The binder covered a surface built around an exposed β-strand of the target, with helices on either side and several loops nearby. The target was a Suppressor of fused-like domain-containing protein from Pseudomonadota, and the binder was a miniprotein of 87 residues. All structures and binding effects described here were predicted by computation, and none was measured.

Target sequence: MENFNPNASYAERLKCASESRREHLQACFSGPFYALTSMMGPMNDGPDWPSNAAWLAFGHGDTAGIISDGLSDPWTNTKLSSNGLGLEVFVNSPDVAFLEDNPMAIADTWLFPMIAEISHTLAMYPRLCDKLRAGNLLSLRFNIEHIKDGRGLVGVLLHIPPKMRSLPMAQGEVSLVAATLLTTEELRWLVGKGDSGRAQLHHLLNKVGVGQLSLARRDSVLPSVVEAS

Starting binder: MSGLPLSEVKRLLDKYRSPDHPVALSQYVKGEPFPPMAIYGVKSEEKLKEKLRRLSFNYNEIYVEYDGKIFYAKDGKVKLLEKREKR

Predicted complex (target, then binder):
Amino acid sequence: MENFNPNASYAERLKCASESRREHLQACFSGPFYALTSMMGPMNDGPDWPSNAAWLAFGHGDTAGIISDGLSDPWTNTKLSSNGLGLEVFVNSPDVAFLEDNPMAIADTWLFPMIAEISHTLAMYPRLCDKLRAGNLLSLRFNIEHIKDGRGLVGVLLHIPPKMRSLPMAQGEVSLVAATLLTTEELRWLVGKGDSGRAQLHHLLNKVGVGQLSLARRDSVLPSVVEAS
Amino acid sequence: MSGLPLSEVKRLLDKYRSPDHPVALSQYVKGEPFPPMAIYGVKSEEKLKEKLRRLSFNYNEIYVEYDGKIFYAKDGKVKLLEKREKR
């Protein structure tokens, strides 16, 4: 890891942050990494990302994933060391193939609109990033117009895996946030349950091995209560 | 101008071309390969050039073809390299 240079231009700081981030991502995921970007950003007058809205597609074992690649870039309005929002967020799924001969195909799957909405929400609402860095789990709900179903509602649970917390990157510590796609039942169950409900659901997701994964289809992990008759 | 010869840029852009979105060749660090980068949601050449300018702070060099034109971005600047025939 290179030391922070207070005399570096913004472009130099950005490149240094980006390179350090890539080294840590290569330690967490198999790779290789292929860049994705989108011209679409937050629709309202909320804050933009520190620099660019961008993502990296990657393979990881038998799964494929997309991770944000810019939420932790330095802010332009300071010459001091800055880790932006201090987070990057990823989605990882066994239901999507990573094609080395066509790595961009992952961006045409449901993973990309999902991670893009999560990333933009975190950029728009920095207090959510604060809660995640403090160790809280979050549940978010989206209407994703690019994915039509009977409701259009997508729910996710966000958390920082212990081994991905506070990674010592060049511009400051950065945590990687895992996103897990919830079933409709799980999302409904969380209503009104607060931190303890999210922790309980996360525990159940981990017990079945999907605590850091998003599956296109799966049964709810909630215990079923069926009256025998 | 350092980077790839223009003939190699054209060959790679043709190899990765997509009907659904522009594809850039993006070198992350000097001396590394130029893997493809997908760019979604492009509405105009002007918006694409602004995005490339910003991306040129994260990447060492970028080449992209859009609407028959090949652009090059480095260090916050975007340059038209060539207009290709689209017939």

In the starting design, the binder's second strand paired with the target's strand through backbone hydrogen bonds, from A38 to target A35 and T37 and from Y40 to target T37 and M39. The binder's Y28 lay against target S18, E19 and R22, while its second helix reached from target M39 across N52 to A11 and L14. Each step was made from, and compared with, the best design so far, called the parent. Residues below belong to the binder unless assigned to the target.

## Step 1: M37L and L55F

Together, M37L and L55F reduced predicted binding. In the parent, M37 on the second strand rested on target A35, and L55 on the second helix on target N52. The variant could not be placed reliably. A branched leucine or a bulkier phenylalanine may have fitted less well, but their effects could not be separated, and neither was kept.

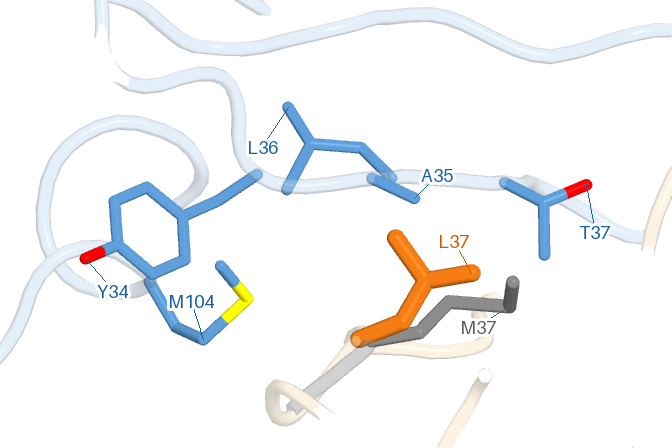
M37L is laid onto the parent's pose near target A35, T37 and M104, with the old side chain gray, the new one orange and target residues blue. These views use one predicted model apiece and draw its polar contacts as dashes; the text follows the consensus of the predictions, so the two can differ.

## Step 2: N58L

N58L gave a large predicted gain and became the parent. On the second helix, asparagine had touched target L14 and hydrogen-bonded to target N52 and D73, whereas leucine made a backbone hydrogen bond to target K15. Elsewhere, K51 gained a bond to target N52 and Y59 one to target R22, while bonds from Y40, K51 and R54 to target D108, A53 and N52, respectively, disappeared. A nonpolar side chain may have been easier to bury beside target L14 than an amide, which must first shed water.

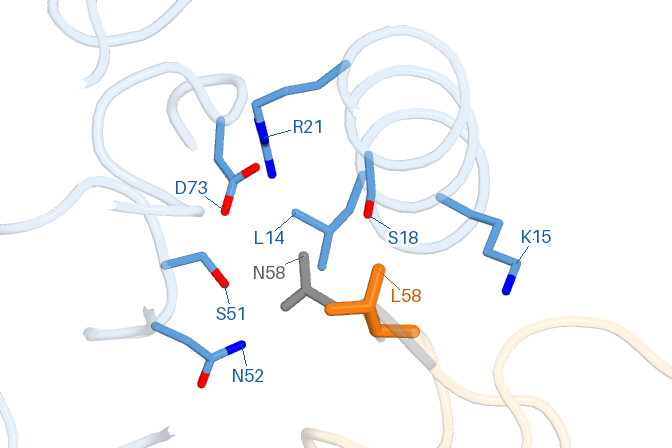
N58L is shown with target L14, K15, N52 and D73.

## Step 3: L48W

The L48W variant was a much poorer predicted binder and was set aside. L48, on the second helix, had only grazed target M39, and tryptophan found no lasting partner, although P36 gained contact with target P103. These contacts did not explain the loss; the large ring may have disturbed the binder's own packing.

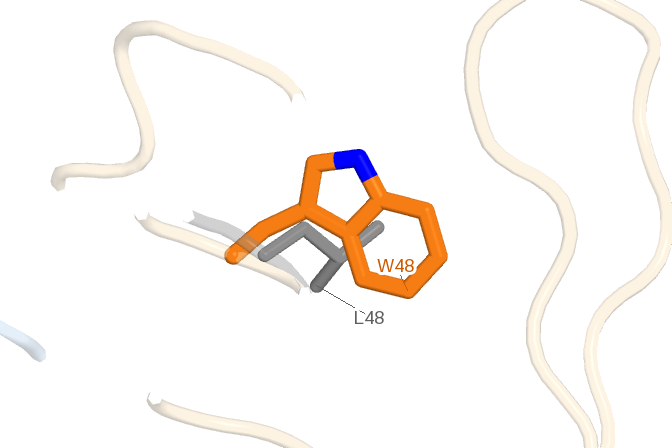
L48W is shown with no target residue close enough to be drawn.

## Step 4: P35W and I39L

Combining P35W with I39L caused a large predicted loss, so the parent stood. Both positions lay on the pairing strand, P35 against target Y34 and I39 against target T37 and M39, and the variant had no dependable binding arrangement. Tryptophan may have been too bulky, or the strand may have missed isoleucine, whose β-branching favors an extended backbone.

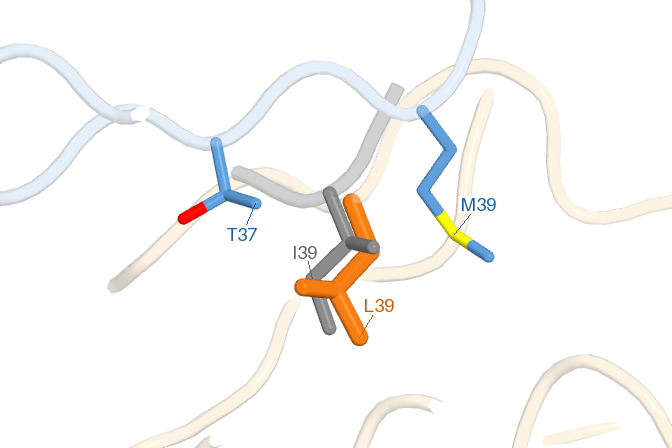
I39L is shown beside target T37 and M39.

## Step 5: Y59E

Predicted binding was greatly reduced by Y59E, which was dropped. Y59, in the loop after the second helix, had hydrogen-bonded to target R22. Glutamate could in principle pair with that arginine, yet the variant's position on the target was uncertain. This suggested that a short, charged side chain could not replace the reach or aromatic surface of tyrosine.

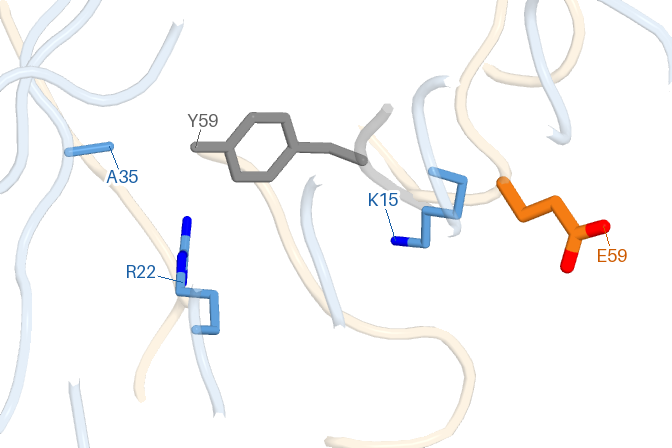
Y59E is laid onto the parent's pose near target K15, R22 and A35.

## Step 6: D20N and P35T

D20N with P35T improved predicted binding, and both were carried forward. The loop residue D20 had lacked a stable contact, whereas N20 lightly touched target D108. T35 lay on target Y34 as proline had. P36 gained contact with target P103, while R54 and Y59 lost hydrogen bonds to target S51 and R22, respectively. Removing a negative charge near target D108 may have eased repulsion, and threonine generally suits a strand, but neither substitution was tested alone.

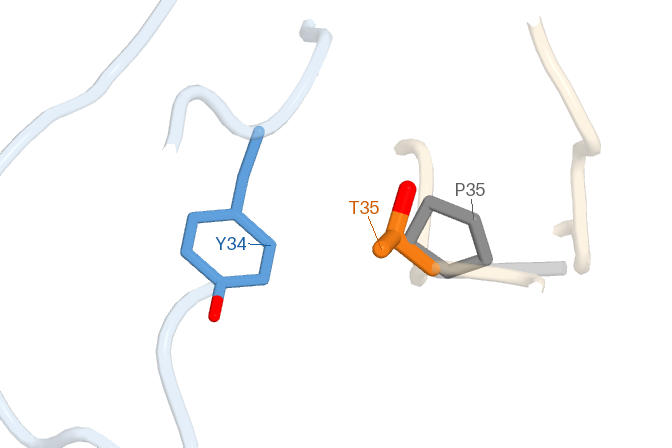
P35T is shown beside target Y34.

## Step 7: V42L

V42L made a poorer predicted binder and was not retained. In the loop after the pairing strand, both side chains rested against target M39. The variant even added contacts, between N20 and target D108 and between R54 and the backbone of target S51, so the contacts left the loss unexplained.

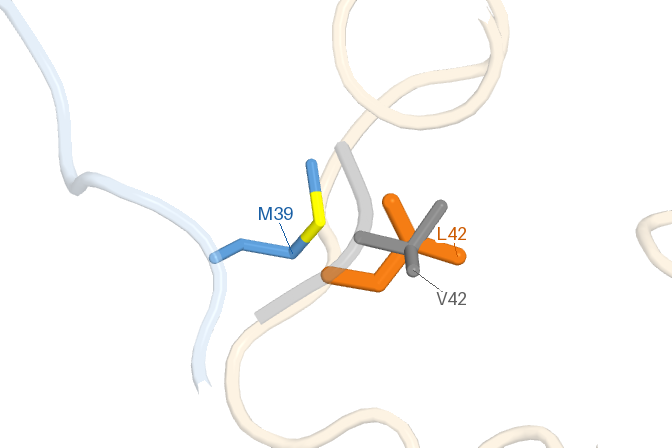
V42L is shown next to target M39.

## Step 8: Y16W

With Y16W, predicted binding was essentially unchanged, and the parent was kept. Y16 on the first helix had brushed target D101 and P103, while tryptophan made no persistent contact. R54 gained a bond to the backbone of target S51, and P36 lost contact with target P103. The light contacts of Y16 appeared to contribute little.

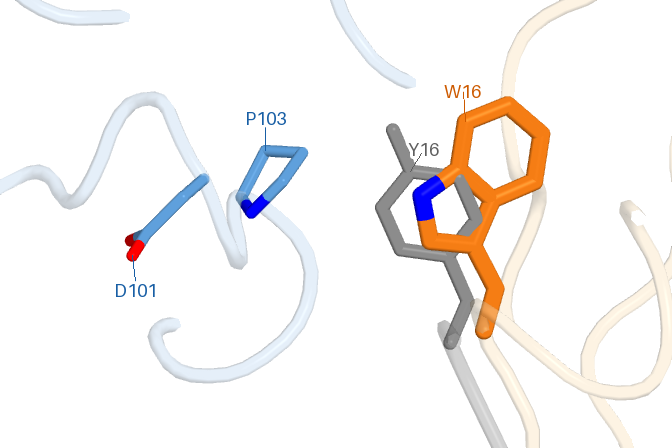
Y16W is shown with target D101 and P103.

## Step 9: Y16M and K51R

The pair Y16M and K51R brought a predicted loss and was discarded. M16 lacked the tyrosine's faint contacts. On the second helix, R51 preserved the lysine's hydrogen bonds to target T37 and N52 and its contact with target M39. However, it lost the bond to the backbone of target S38 and lay against target N52 instead of T37 and M43. The broader arginine may have fitted this site less closely, though a cost from methionine could not be excluded.

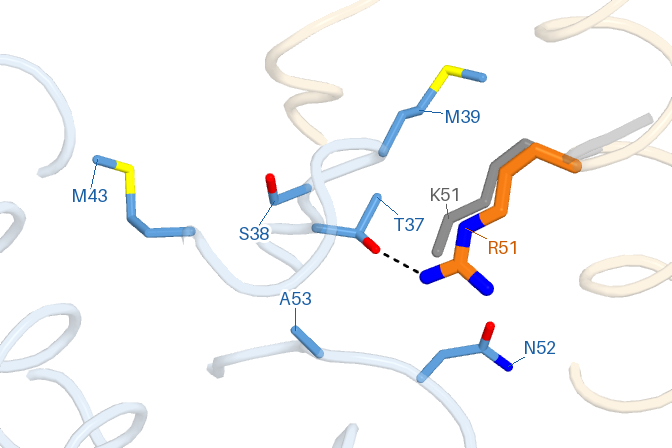
K51R is shown among target T37, S38, M39, M43 and N52.

## Step 10: I39T and G41V

I39T and G41V together reduced predicted binding sharply, and the parent remained. I39 had rested on target T37, and G41, just beyond the strand, had skimmed target M39. No reliable complex emerged for the variant. Threonine offered less nonpolar surface, and valine may have hindered a backbone turn that glycine allowed; either could have been responsible.

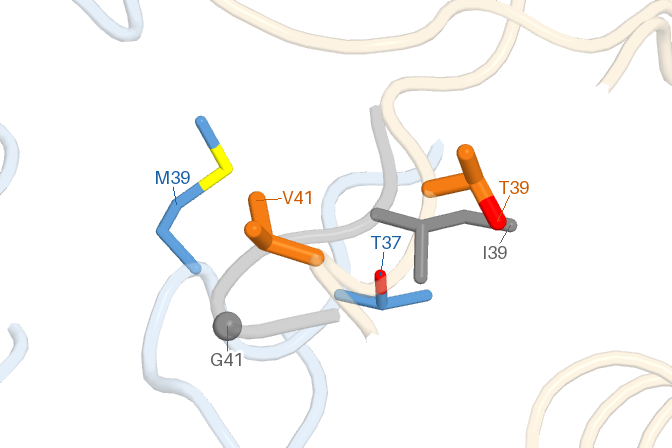
I39T and G41V are shown with target T37 and M39.

## Step 11: Y28E and G41D

Introducing Y28E and G41D produced a much poorer predicted binder, which was set aside. From its loop, Y28 had lain across target S18, E19 and R22, hydrogen-bonding to the serine side chain and to the backbone of target S18 and E19. The variant could not be positioned with confidence. Glutamate may have sacrificed that fit while bringing like charge toward target E19, but aspartate also replaced the flexible glycine beside target M39.

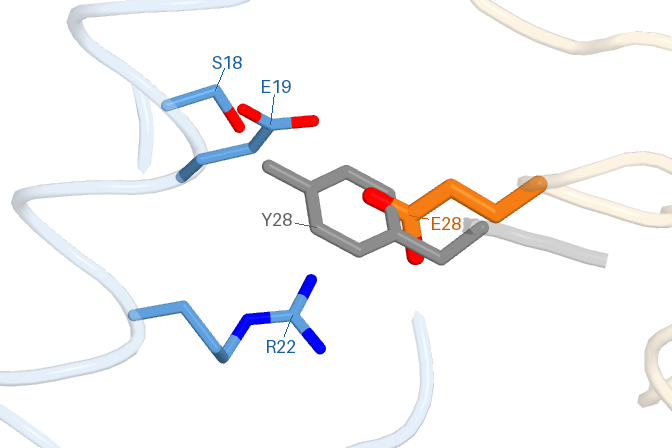
Y28E is shown with target S18, E19 and R22.

## Step 12: M37R and V42E

M37R with V42E led to a large predicted loss, and neither was kept. M37 had covered target A35 and T37, and V42 had met target M39; how the variant would sit was unclear. Both substitutions put charge into largely nonpolar contacts, where burial without a countercharge was likely to be costly.

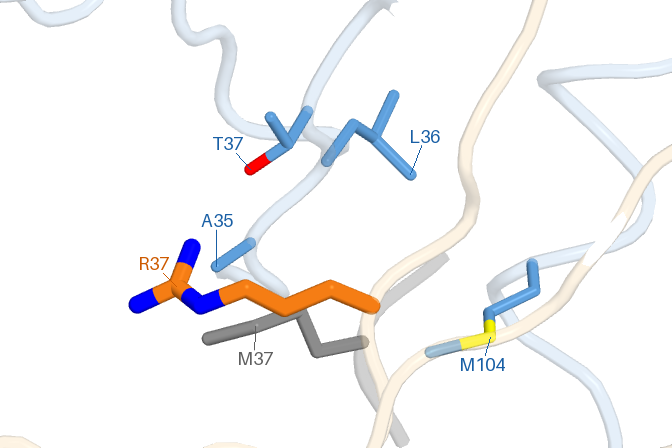
M37R is shown near target A35, L36, T37 and M104.

## Step 13: H21K and R54K

H21K and R54K left predicted binding about the same and were not adopted. The loop residue H21 had made marginal contact with target D108, and K21 formed a salt bridge to it. On the second helix, K54 only grazed target M43, where arginine had rested, and P36 lost contact with target P103. These effects may have cancelled, or each may have been small.

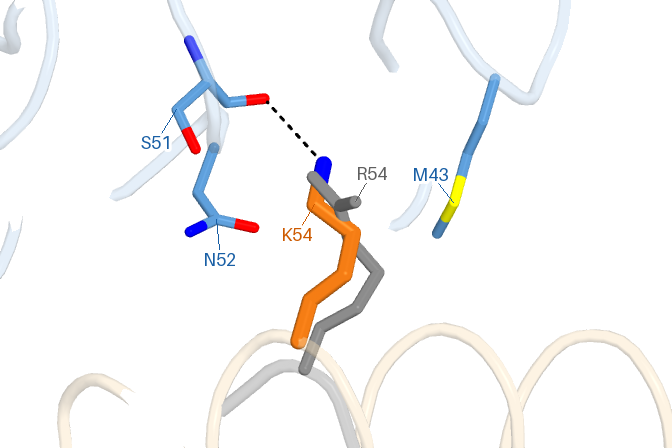
R54K is shown with target M43, S51 and N52.

## Step 14: A38T and K47W

The variant carrying A38T and K47W was a far poorer predicted binder and was dropped. T38 maintained the backbone bonds to target A35 and T37 but lost alanine's contact with target M104. On the second helix, W47 exchanged lysine's hydrogen bond to target N44 for contact with target M39, and R54 gained a bond to the backbone of target S51. The space beside target M104 may have suited only a small side chain, although tryptophan could equally have caused the loss.

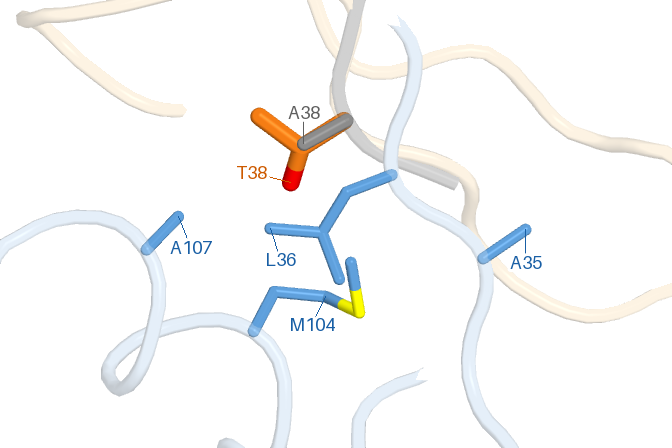
A38T is shown with target A35, L36, M104 and A107.

## Step 15: H21Q

H21Q made no appreciable difference to predicted binding, so histidine stayed. Glutamine touched target D108 as lightly as histidine had, consistent with a tolerant position at the rim of the interface.

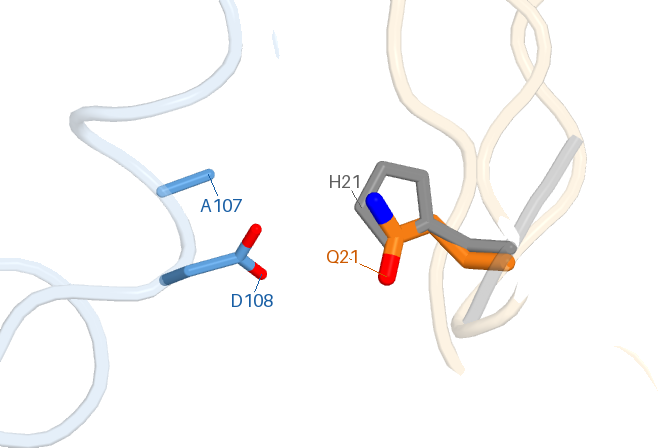
H21Q is shown near target A107 and D108.

## Step 16: P36L and L58H

Predicted binding was greatly reduced by P36L with L58H, and the parent stood. P36 had nestled against target Y34, P103 and M104, while the L58 backbone had bonded to target K15. The variant gave no trustworthy placement. It may have missed the compact proline ring, the nonpolar side chain at position 58, or both.

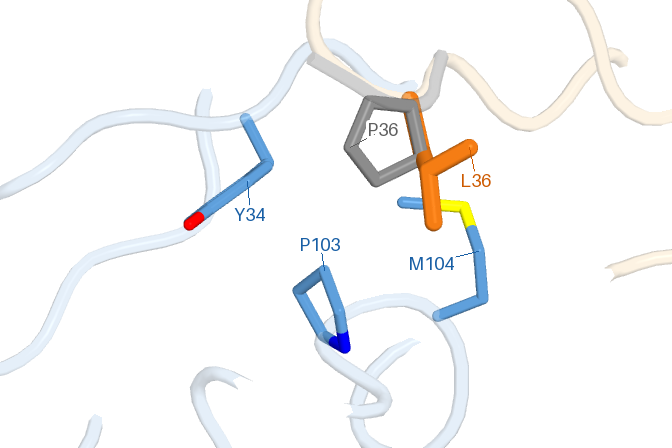
P36L is shown with target Y34, P103 and M104.

## Step 17: Y40K

Y40K yielded a predicted gain and was kept. Lysine preserved the strand's backbone bonds to target T37 and M39, the contacts with target S38 and F112, and a hydrogen bond to the backbone of target A107. It gave up the ring's packing against that alanine but added a salt bridge to target D108. N20 and H21 also engaged this aspartate, and R54 bonded to the backbone of target S51. Lysine probably suited the site because its aliphatic stem could lie on target F112 while its amine reached the acid.

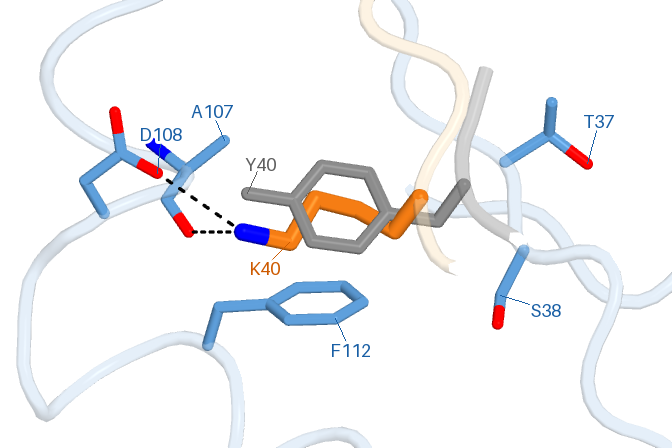
Y40K is shown with target T37, S38, A107, D108 and F112.

## The best design and the target's preferences

The best design combined D20N, P35T, Y40K and N58L. It was a far better predicted binder than the start, and its interface was modelled with confidence.

Final binder: MSGLPLSEVKRLLDKYRSPNHPVALSQYVKGEPFTPMAIKGVKSEEKLKEKLRRLSFLYNEIYVEYDGKIFYAKDGKVKLLEKREKR

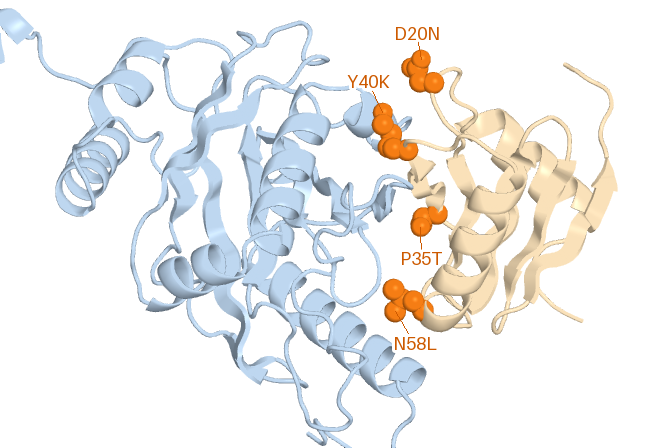
The final complex is shown with the target pale blue, the binder pale orange and the side chains that differ from the start as orange spheres.

The predictions favored a binder strand paired with target A35, T37 and M39 through the backbone at positions 38 and 40. Around that pairing they favored nonpolar side chains of modest size: P36 and A38 against target M104, M37 on target A35, I39 on target T37 and V42 on target M39, with glycine at 41. Except for V42, the evidence for these came from paired substitutions. On the flanks, the best design kept Y28 against the target helix, Y59 bonded to target R22 and K51 bonded to target T37 and S38.

The clearest predicted preferences were for leucine at 58, which finally rested on target L14, and lysine at 40, facing target D108 alongside polar N20 and H21. The predictions argued against glutamate at 59, tryptophan at 48 and leucine at 42, and, less certainly, against new charges at 28, 37, 41 and 42 or added bulk at 35, 36 and 38.